# Fitting a helical minibinder to the arginine-rich face of SarZ

An arginine on a strand of the target lay within reach of both helices of the starting design, amid several more arginines on the neighbouring strands and loops. The target was the HTH-type transcriptional regulator SarZ from an Acidimicrobiia bacterium, and the design was a 93-residue minibinder. All structures and binding outcomes here were computed, and none was measured.

Target sequence: MTLQESVTCLDGAIALGVRREVKRHNLHANEFAVLQLFAKRDEWSATQLLDHLDIDPSRMSRLVAKMVDNRLLRRRRGRTDRRVVYLTLTDRGSQLAEEISKQMNAHEAMLLRGVGTRELAGFQSTTAKIKKNLQKLE

Starting binder sequence: SRIKELKEELEYYKRLLSEVNKKVNELENKLEDIEDKMKAKMIKNGGKVDEELKKEYIKIFYERDKYFDEFDELYAKYDKVEAELIKELIKEN

Structure prediction before any mutation:
């Protein structure tokens, strides 16, 4: 099995959980992706979100407007530099993001059944080395 | 009924919130466009900011900030009505 085939298999396994949660909560895939990013950080600018999503700026603008309309996000002005606009979760958005995270964690736990701690650490180490080699390619 | 009135009030605020959100999005797009023009002209002008574009940017920036304030005020009103509606629905059970 090639590296490409292995990555495709793992991506498909994660995607099953993502599609389930997207359908359950009547979300678009990009809305789901934004909600997941808030597990890492309490606030994001639109530019910061663009770095993590494979969409153009006009689609990001429409995505943000839709999520604000659905009361998942709110806009907040930067306290130091008011030219910067941050996005934060509403209470509703926070509850949804937390539920999604719980379900995705449970999904990953099921995928990792029978996978030992050393096996997982070895996979993570291999991934880190591959990432390092990619940086050398420029 | 009280519940019907509260539901209608929620829909009213929801419409207002959507209108303000749309306006904010439009103004943010304008600010981005003006920033792009300012950067392009700065390159041509040896690093100097076009003063007319700067004045336009400032004008739209403050207009957008007014809508941010309006959105926050409407959102608080929506939350208050929603909390009251939930209270009334609990009483009916």
């Amino acid at each position: 099995m090639t590296l490409q085939e292995s990555v495709t298999c793992l991506d498909g396994a994660i995607a099953l959980g993502v599609r389930r949660e997207v359908k359950r909560h009547n979300l678009h895939a990009n809305e789901f992706a934004v909600l997941q990013l808030f597990a890492k950080r309490d606030e994001w600018s639109a530019t910061q979100l663009l770095d993590h999503l494979d969409i153009d700026p006009s689609r990001m603008s429409r995505l943000v407007a839709k999520m604000v309309d659905n009361r998942l996000l709110r806009r907040r002005r930067g306290r130091t530099d008011r030219r910067v606009v941050y996005l934060t979760l509403t209470d509703r958005g926070s509850q949804l993001a937390e539920e999604i995270s719980k379900q995705m964690n449970a999904h990953e736990a099921m995928l990792l059944r029978g996978v030992g701690t050393r096996e997982l650490a070895g996979f993570q180490s291999t991934t880190a080395k591959i990432k390092k080699n990619l940086q050398k390619l420029e | 009924s009280r519940i019907k009135e509260l539901k209608e009030e929620l829909e009213y605020y929801k419409r207002l919130l959507s209108e303000v959100n749309k306006k904010v999005n439009e103004l943010e797009n304008k600010l981005e466009d003006i920033e792009d023009k300012m950067k392009a002209k700065m390159i041509k002008n040896g690093g100097k900011v076009d003063e007319e574009l700067k004045k336009e940017y400032i004008k739209i920036f403050y207009e957008r900030d007014k809508y941010f304030d309006e959105f926050d005020e409407l959102y608080a009103k929506y939350d208050k009505v929603e909390a009251e509606l939930i209270k009334e629905l609990i009483k009916e059970n």

That central arginine was the target's Arg75. Each mutant was made from, and compared with, the best design so far, called the template.

## 1. L27R

Leu27, on the binder's first helix, had no lasting contact with the target. Under L27R, the interface was predicted to become stronger, and the mutant became the template. The arginine made no lasting contact either, so the contacts did not explain the gain.

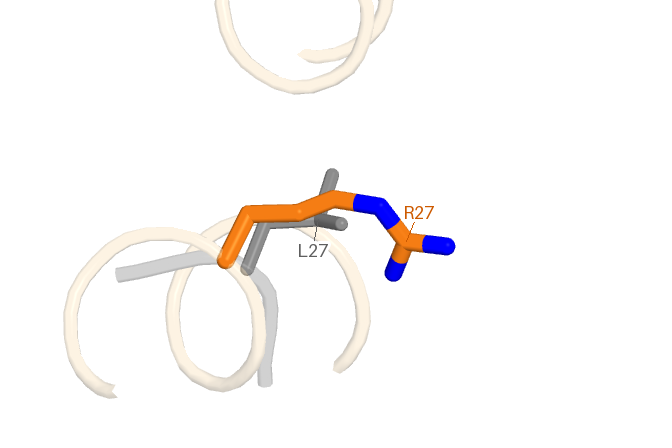
L27R, with no target residue near enough to draw; close-ups show old side chains in gray, new ones in orange and target residues in blue. Throughout, dashed lines are the polar contacts of just the one model drawn; the text counts only contacts that most of the models share.

## 2. K14H and V24T

On the first helix, Lys14 grazed the target's Arg71, and Val24 rested against its Arg75. The modelled mutant seemed to bind far less strongly than the template and was dropped. No reliable binding arrangement emerged. Threonine may have made a nonpolar contact too polar, but the two replacements were never separated.

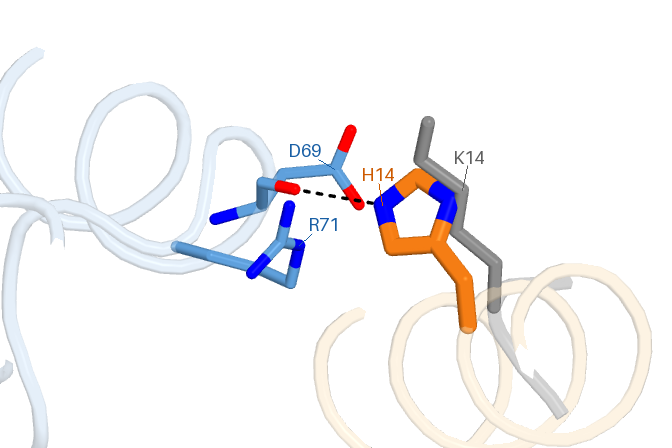
K14H, with the target's Asp69 and Arg71.

## 3. Y75F

The binder's Tyr75, on the second helix, leaned against the target's Arg74. Following Y75F, the target was expected to be bound much worse, so tyrosine stayed. The mutant could not be placed with confidence. Only a hydroxyl had been removed, which suggested that it mattered, although no hydrogen bond to the target accounted for this.

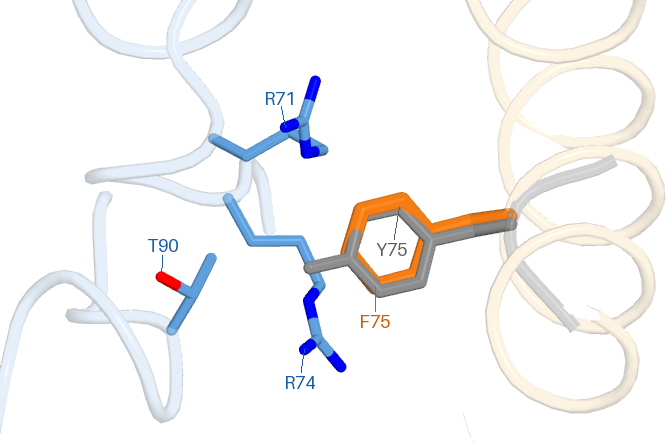
Y75F, with the target's Arg71, Arg74 and Thr90.

## 4. F71D and Y75F

This mutant paired Y75F, at the contact with the target's Arg74, with a replacement of the second helix's Phe71, which covered the target's Val68. Relative to the template, the pair greatly weakened the predicted association and was discarded. Again, no dependable complex appeared. Aspartate would be a poor partner for valine, but Y75F alone had already caused a large loss, leaving the effect of F71D unknown.

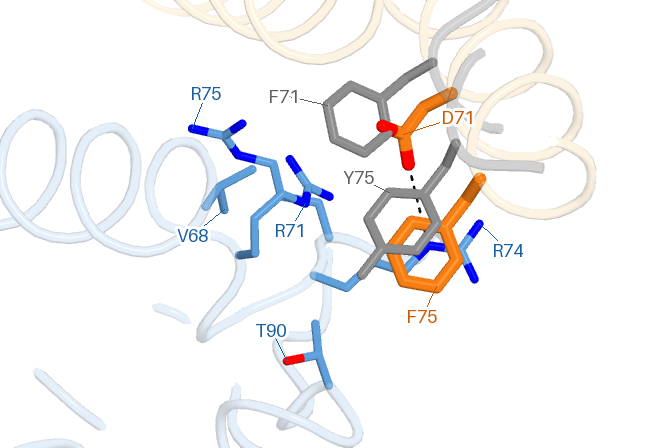
F71D and Y75F, with the target's Val68, Arg71, Arg74, Arg75 and Thr90.

## 5. N25R

Asn25, on the first helix, hydrogen-bonded to the target's Ser61 and sat against its Ala65. The computed verdict on N25R was far poorer binding, and the template stood. The mutant's position on the target was uncertain. Arginine was probably too long for this close approach to a target helix, and would have brought positive charge near the target's Arg75.

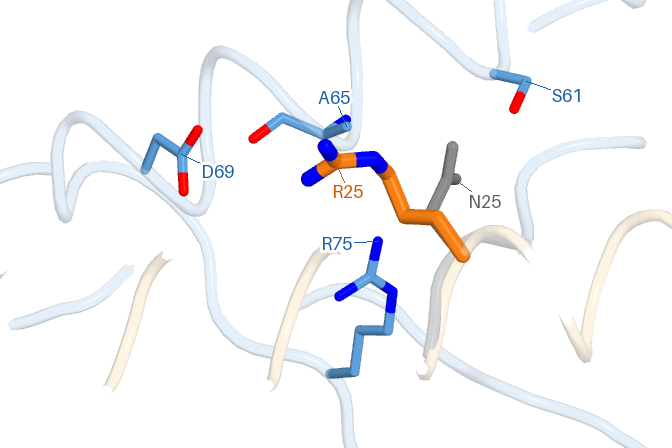
N25R, laid onto the earlier design's pose, with the target's Ser61, Ala65, Asp69 and Arg75.

## 6. F68M and A83S

On the second helix, Phe68 lay across the target's strand residues Arg75, Arg76, Arg77 and Val85, while Ala83 had no persistent target contact. Given F68M and A83S, the model expected improved binding, and both entered the template. Met68 covered the same residues, and Ser83 found no partner. Flexible methionine plausibly suited the hydrocarbon stems of the arginines, but neither replacement could be credited separately.

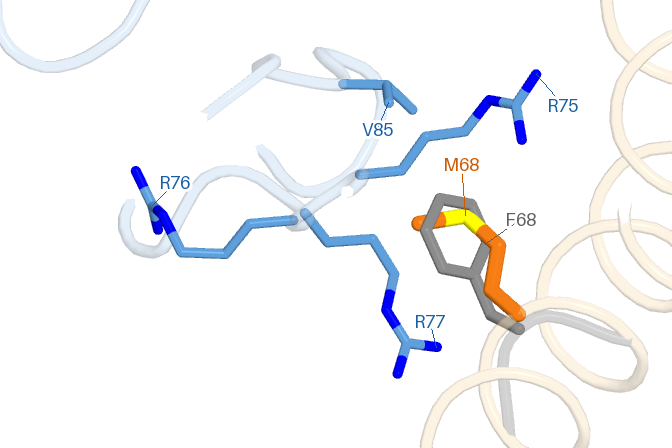
F68M, with the target's Arg75, Arg76, Arg77 and Val85.

## 7. E28I

Glu28, on the first helix, formed a salt bridge with the target's Arg75 and touched its Val85. Under E28I, the modelled interface became stronger, and the replacement was carried forward.

Ile28 nestled against both target residues. The binder's Asn25 gained a hydrogen bond to Arg75, and the binder's Arg64 gained one to the backbone of the target's Arg83. A branched hydrocarbon probably matched the valine and the arginine's stem better than an acid did, while Asn25 supplied a polar partner for the charged tip.

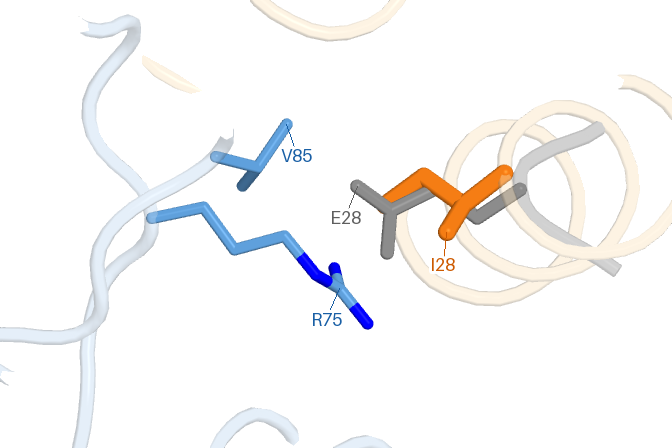
E28I, with the target's Arg75 and Val85.

## 8. R64A

The binder's Arg64, on the second helix, hydrogen-bonded to the backbone of the target's loop residues Arg82 and Arg83 and lay against its Val85. The R64A mutant appeared, in the prediction, to bind less strongly than the template and was set aside.

Ala64 only brushed the target's Arg77. The binder's Phe61 gained contacts with that arginine, but the binder's Asp65 lost its packing there, its Asp69 lost the salt bridge, and its Met68 left the target's Val85. The long side chain had probably anchored the loop and kept neighbouring contacts aligned.

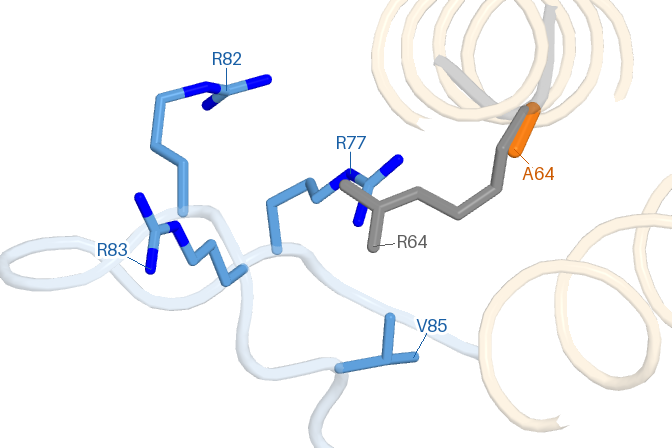
R64A, with the target's Arg77, Arg82, Arg83 and Val85.

## 9. Y78F

Tyr78, on the second helix, both hydrogen-bonded to and lay alongside the target's loop residue Arg71. Following Y78F, the target was predicted to be bound about as well as by the template, which was retained. Phenylalanine kept the packing without the hydrogen bond, suggesting that this hydroxyl contributed little.

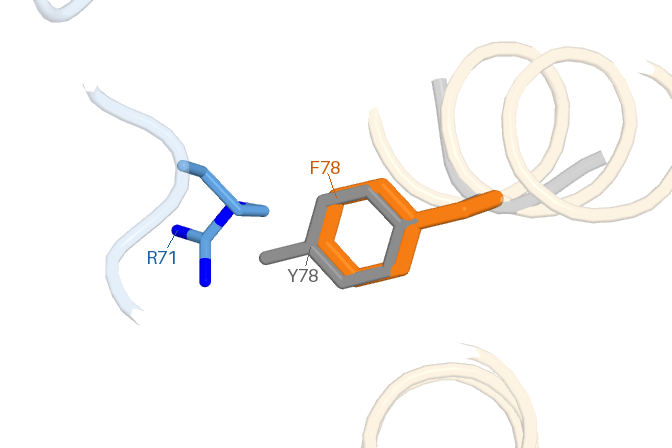
Y78F, with the target's Arg71.

## 10. Y78V

Here the same tyrosine beside the target's Arg71 gave way to a smaller, branched residue. Relative to the template, Y78V did not appreciably alter the computed association and was not adopted. Val78 still touched Arg71, the binder's Leu17 and Tyr75 closed in on it, and the binder's Glu82 formed a salt bridge with it. These neighbours may have compensated for the missing ring.

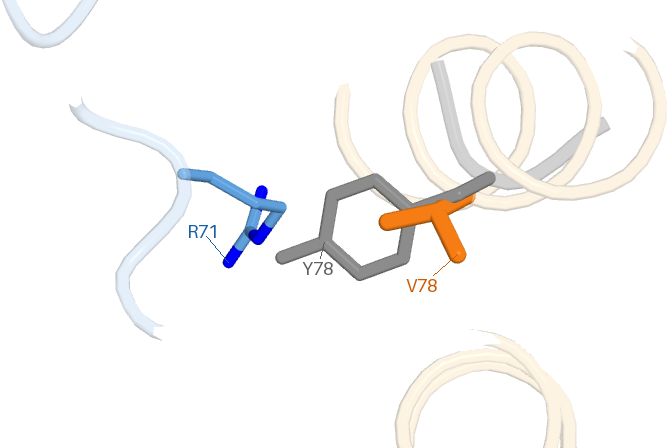
Y78V, with the target's Arg71.

## 11. S18H

Ser18, on the first helix, hydrogen-bonded to the target's Asp69. The forecast for S18H was essentially unaffected binding, so serine remained. Histidine preserved the hydrogen bond and added packing against the aspartate. The position evidently had room for a larger side chain but gained little from it.

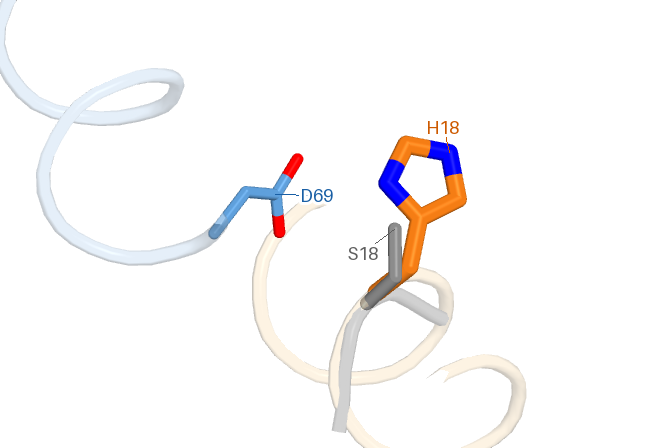
S18H, with the target's Asp69.

## 12. F61K and D69V

On the binder's second helix, Phe61 rested against the target's Arg82 and Arg83, and Asp69 formed a salt bridge with the target's Arg77. Given F61K and D69V, the model expected sharply diminished binding, and neither was kept. The binder shifted on the target, and neither new residue held a contact. Adding a positive charge and removing a negative one probably both clashed with the needs of this basic surface, though their shares could not be separated.

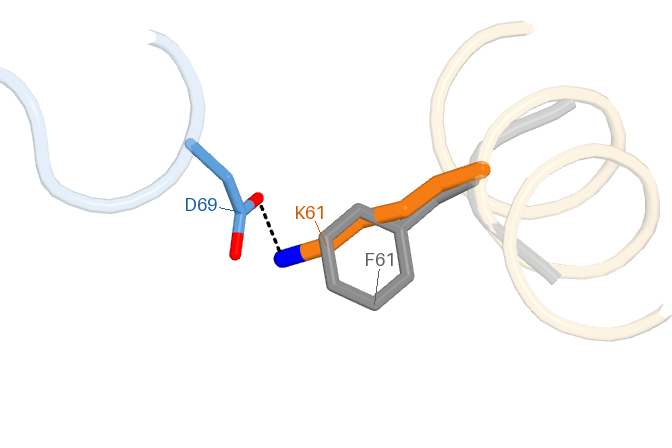
F61K, with the old binder laid onto the new pose and the target's Asp69 drawn.

## 13. D69W

This mutant replaced only the binder's Asp69, the salt-bridge partner of the target's Arg77. Under D69W, the interface was predicted to become much weaker, and the template was unchanged. No credible complex was found. Tryptophan's bulk may have interfered, but the loss of the acid, shared with the valine mutant, was the simpler explanation.

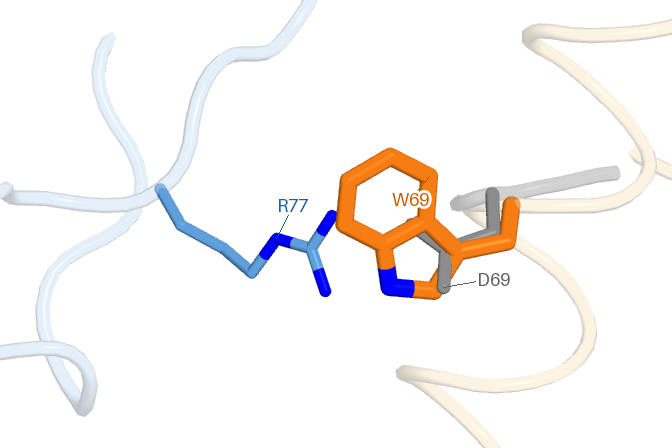
D69W, laid onto the earlier design's pose, with the target's Arg77.

## 14. Y78E

An acid now replaced the binder's Tyr78, which had packed and hydrogen-bonded with the target's Arg71. In the model, the mutant seemed to bind far less strongly than the template, and it was rejected.

Glu78 did form a salt bridge with Arg71. The binder's Leu17 also reached that arginine, its Lys14 no longer lay close to it, and its Asp65 gained a backbone hydrogen bond with the target's Arg77. These apparently favourable changes did not explain the loss. Since phenylalanine and valine were tolerated, the position probably needed nonpolar surface more than opposite charge.

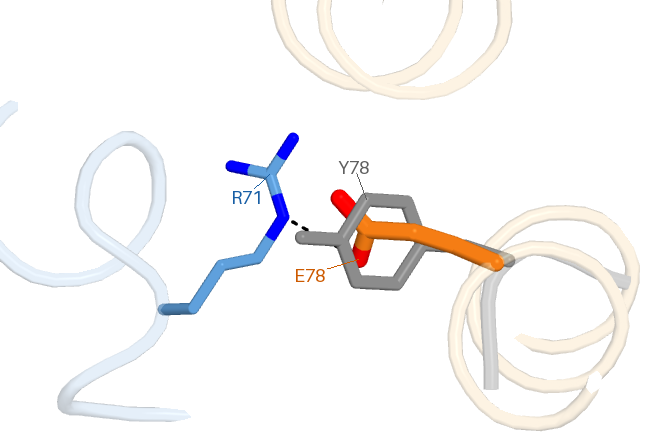
Y78E, with the target's Arg71.

## 15. S18T

This replacement added a methyl group to the binder's Ser18, the hydrogen-bond partner of the target's Asp69. Following S18T, the target was expected to be bound about as well as before, and serine was kept. Threonine touched the aspartate without hydrogen-bonding to it, so that bond appeared dispensable.

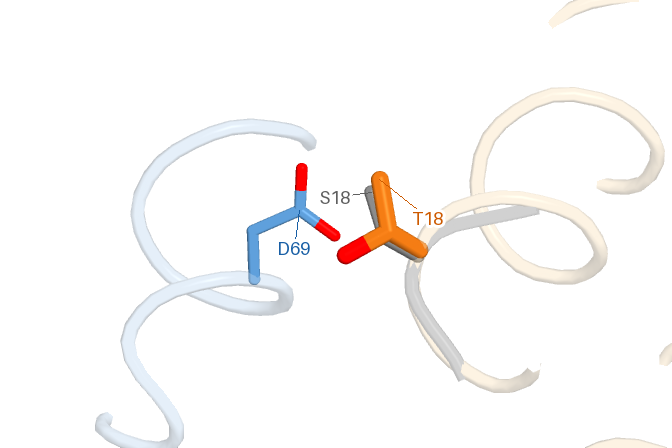
S18T, with the target's Asp69.

## 16. I34L

Ile34, on the first helix, had no sustained contact with the target. Relative to the template, I34L left the predicted association about the same and was not taken forward. Leucine also stayed clear of the target, as expected of a conservative swap outside the interface.

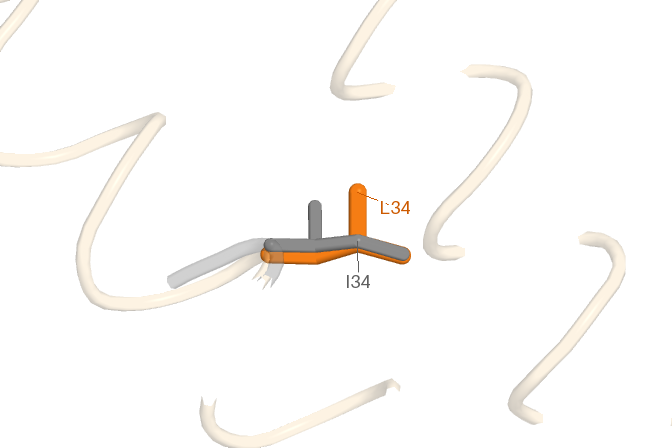
I34L, with no target residue near enough to draw.

## 17. M68F

This replacement restored phenylalanine where the binder's Met68 spanned the target's Arg75, Arg76, Arg77 and Val85. The computed verdict on M68F was little change in binding, and methionine stayed.

Phenylalanine covered the same patch. The binder's Arg64 traded packing against the target's Val85 for Arg77, and the binder's Asp72 and Glu82 gained salt bridges with the target's Arg77 and Arg71, respectively. Either large nonpolar residue apparently served. This cast doubt on methionine as the source of the gain in mutant 6, although the template had since acquired Ile28.

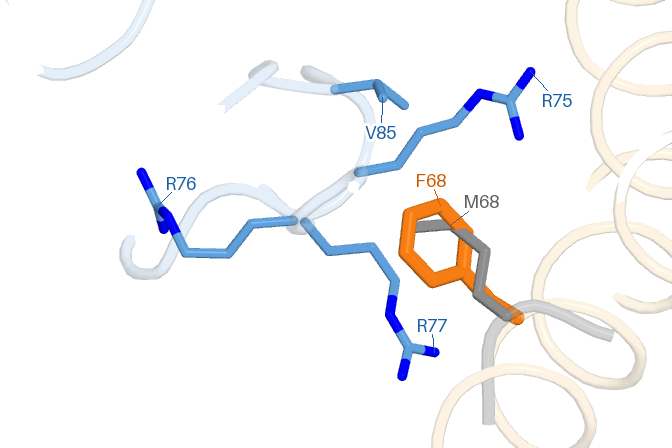
M68F, with the target's Arg75, Arg76, Arg77 and Val85.

## 18. R64G

Glycine replaced the binder's Arg64, which had bonded to the backbone of the target's Arg82 and Arg83 and touched its Val85. Given R64G, the model expected diminished binding, and arginine was retained. Gly64 made only glancing contact with the target's Arg77. As with alanine, the likely cause was lost reach to the loop.

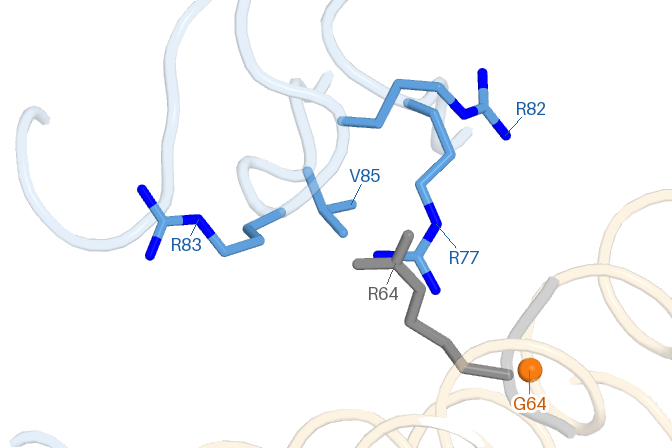
R64G, with the target's Arg77, Arg82, Arg83 and Val85.

## The best design and what the target favored

The best design was mutant 7, carrying L27R, E28I, F68M and A83S. Its interface was modelled with confidence, and it was predicted to bind far better than the starting design.

Final binder sequence: SRIKELKEELEYYKRLLSEVNKKVNERINKLEDIEDKMKAKMIKNGGKVDEELKKEYIKIFYERDKYMDEFDELYAKYDKVESELIKELIKEN

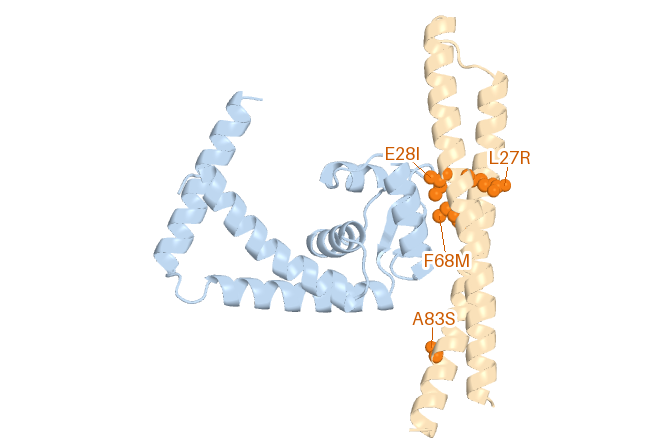
The final complex, with the target in pale blue, the binder in pale orange and side chains that differ from the start as orange spheres.

The predictions favored nonpolar cover for the target's Val85 and arginine stems: isoleucine at binder position 28, methionine or phenylalanine at 68, and tyrosine, phenylalanine or valine at 78. They also favored particular polar residues on the binder: Asn25 beside the target's Ser61 and Arg75, Arg64 reaching the loop backbone, Asp69 opposite the target's Arg77, and Tyr75, with its hydroxyl, against the target's Arg74.

The binder's Asn21, Asn29, Asp65 and Asp72 made further polar contacts but were never varied, and its Val24, Phe61 and Phe71 provided packing that was never tested in isolation. Position 18 accepted serine, histidine or threonine.

The predictions argued against arginine at binder position 25, a tiny residue at 64, and loss of the acid at 69 or the hydroxyl at 75. They also argued against matching every target arginine with an acid: at positions 28 and 78, glutamate formed its salt bridge, yet a nonpolar side chain was predicted to bind better.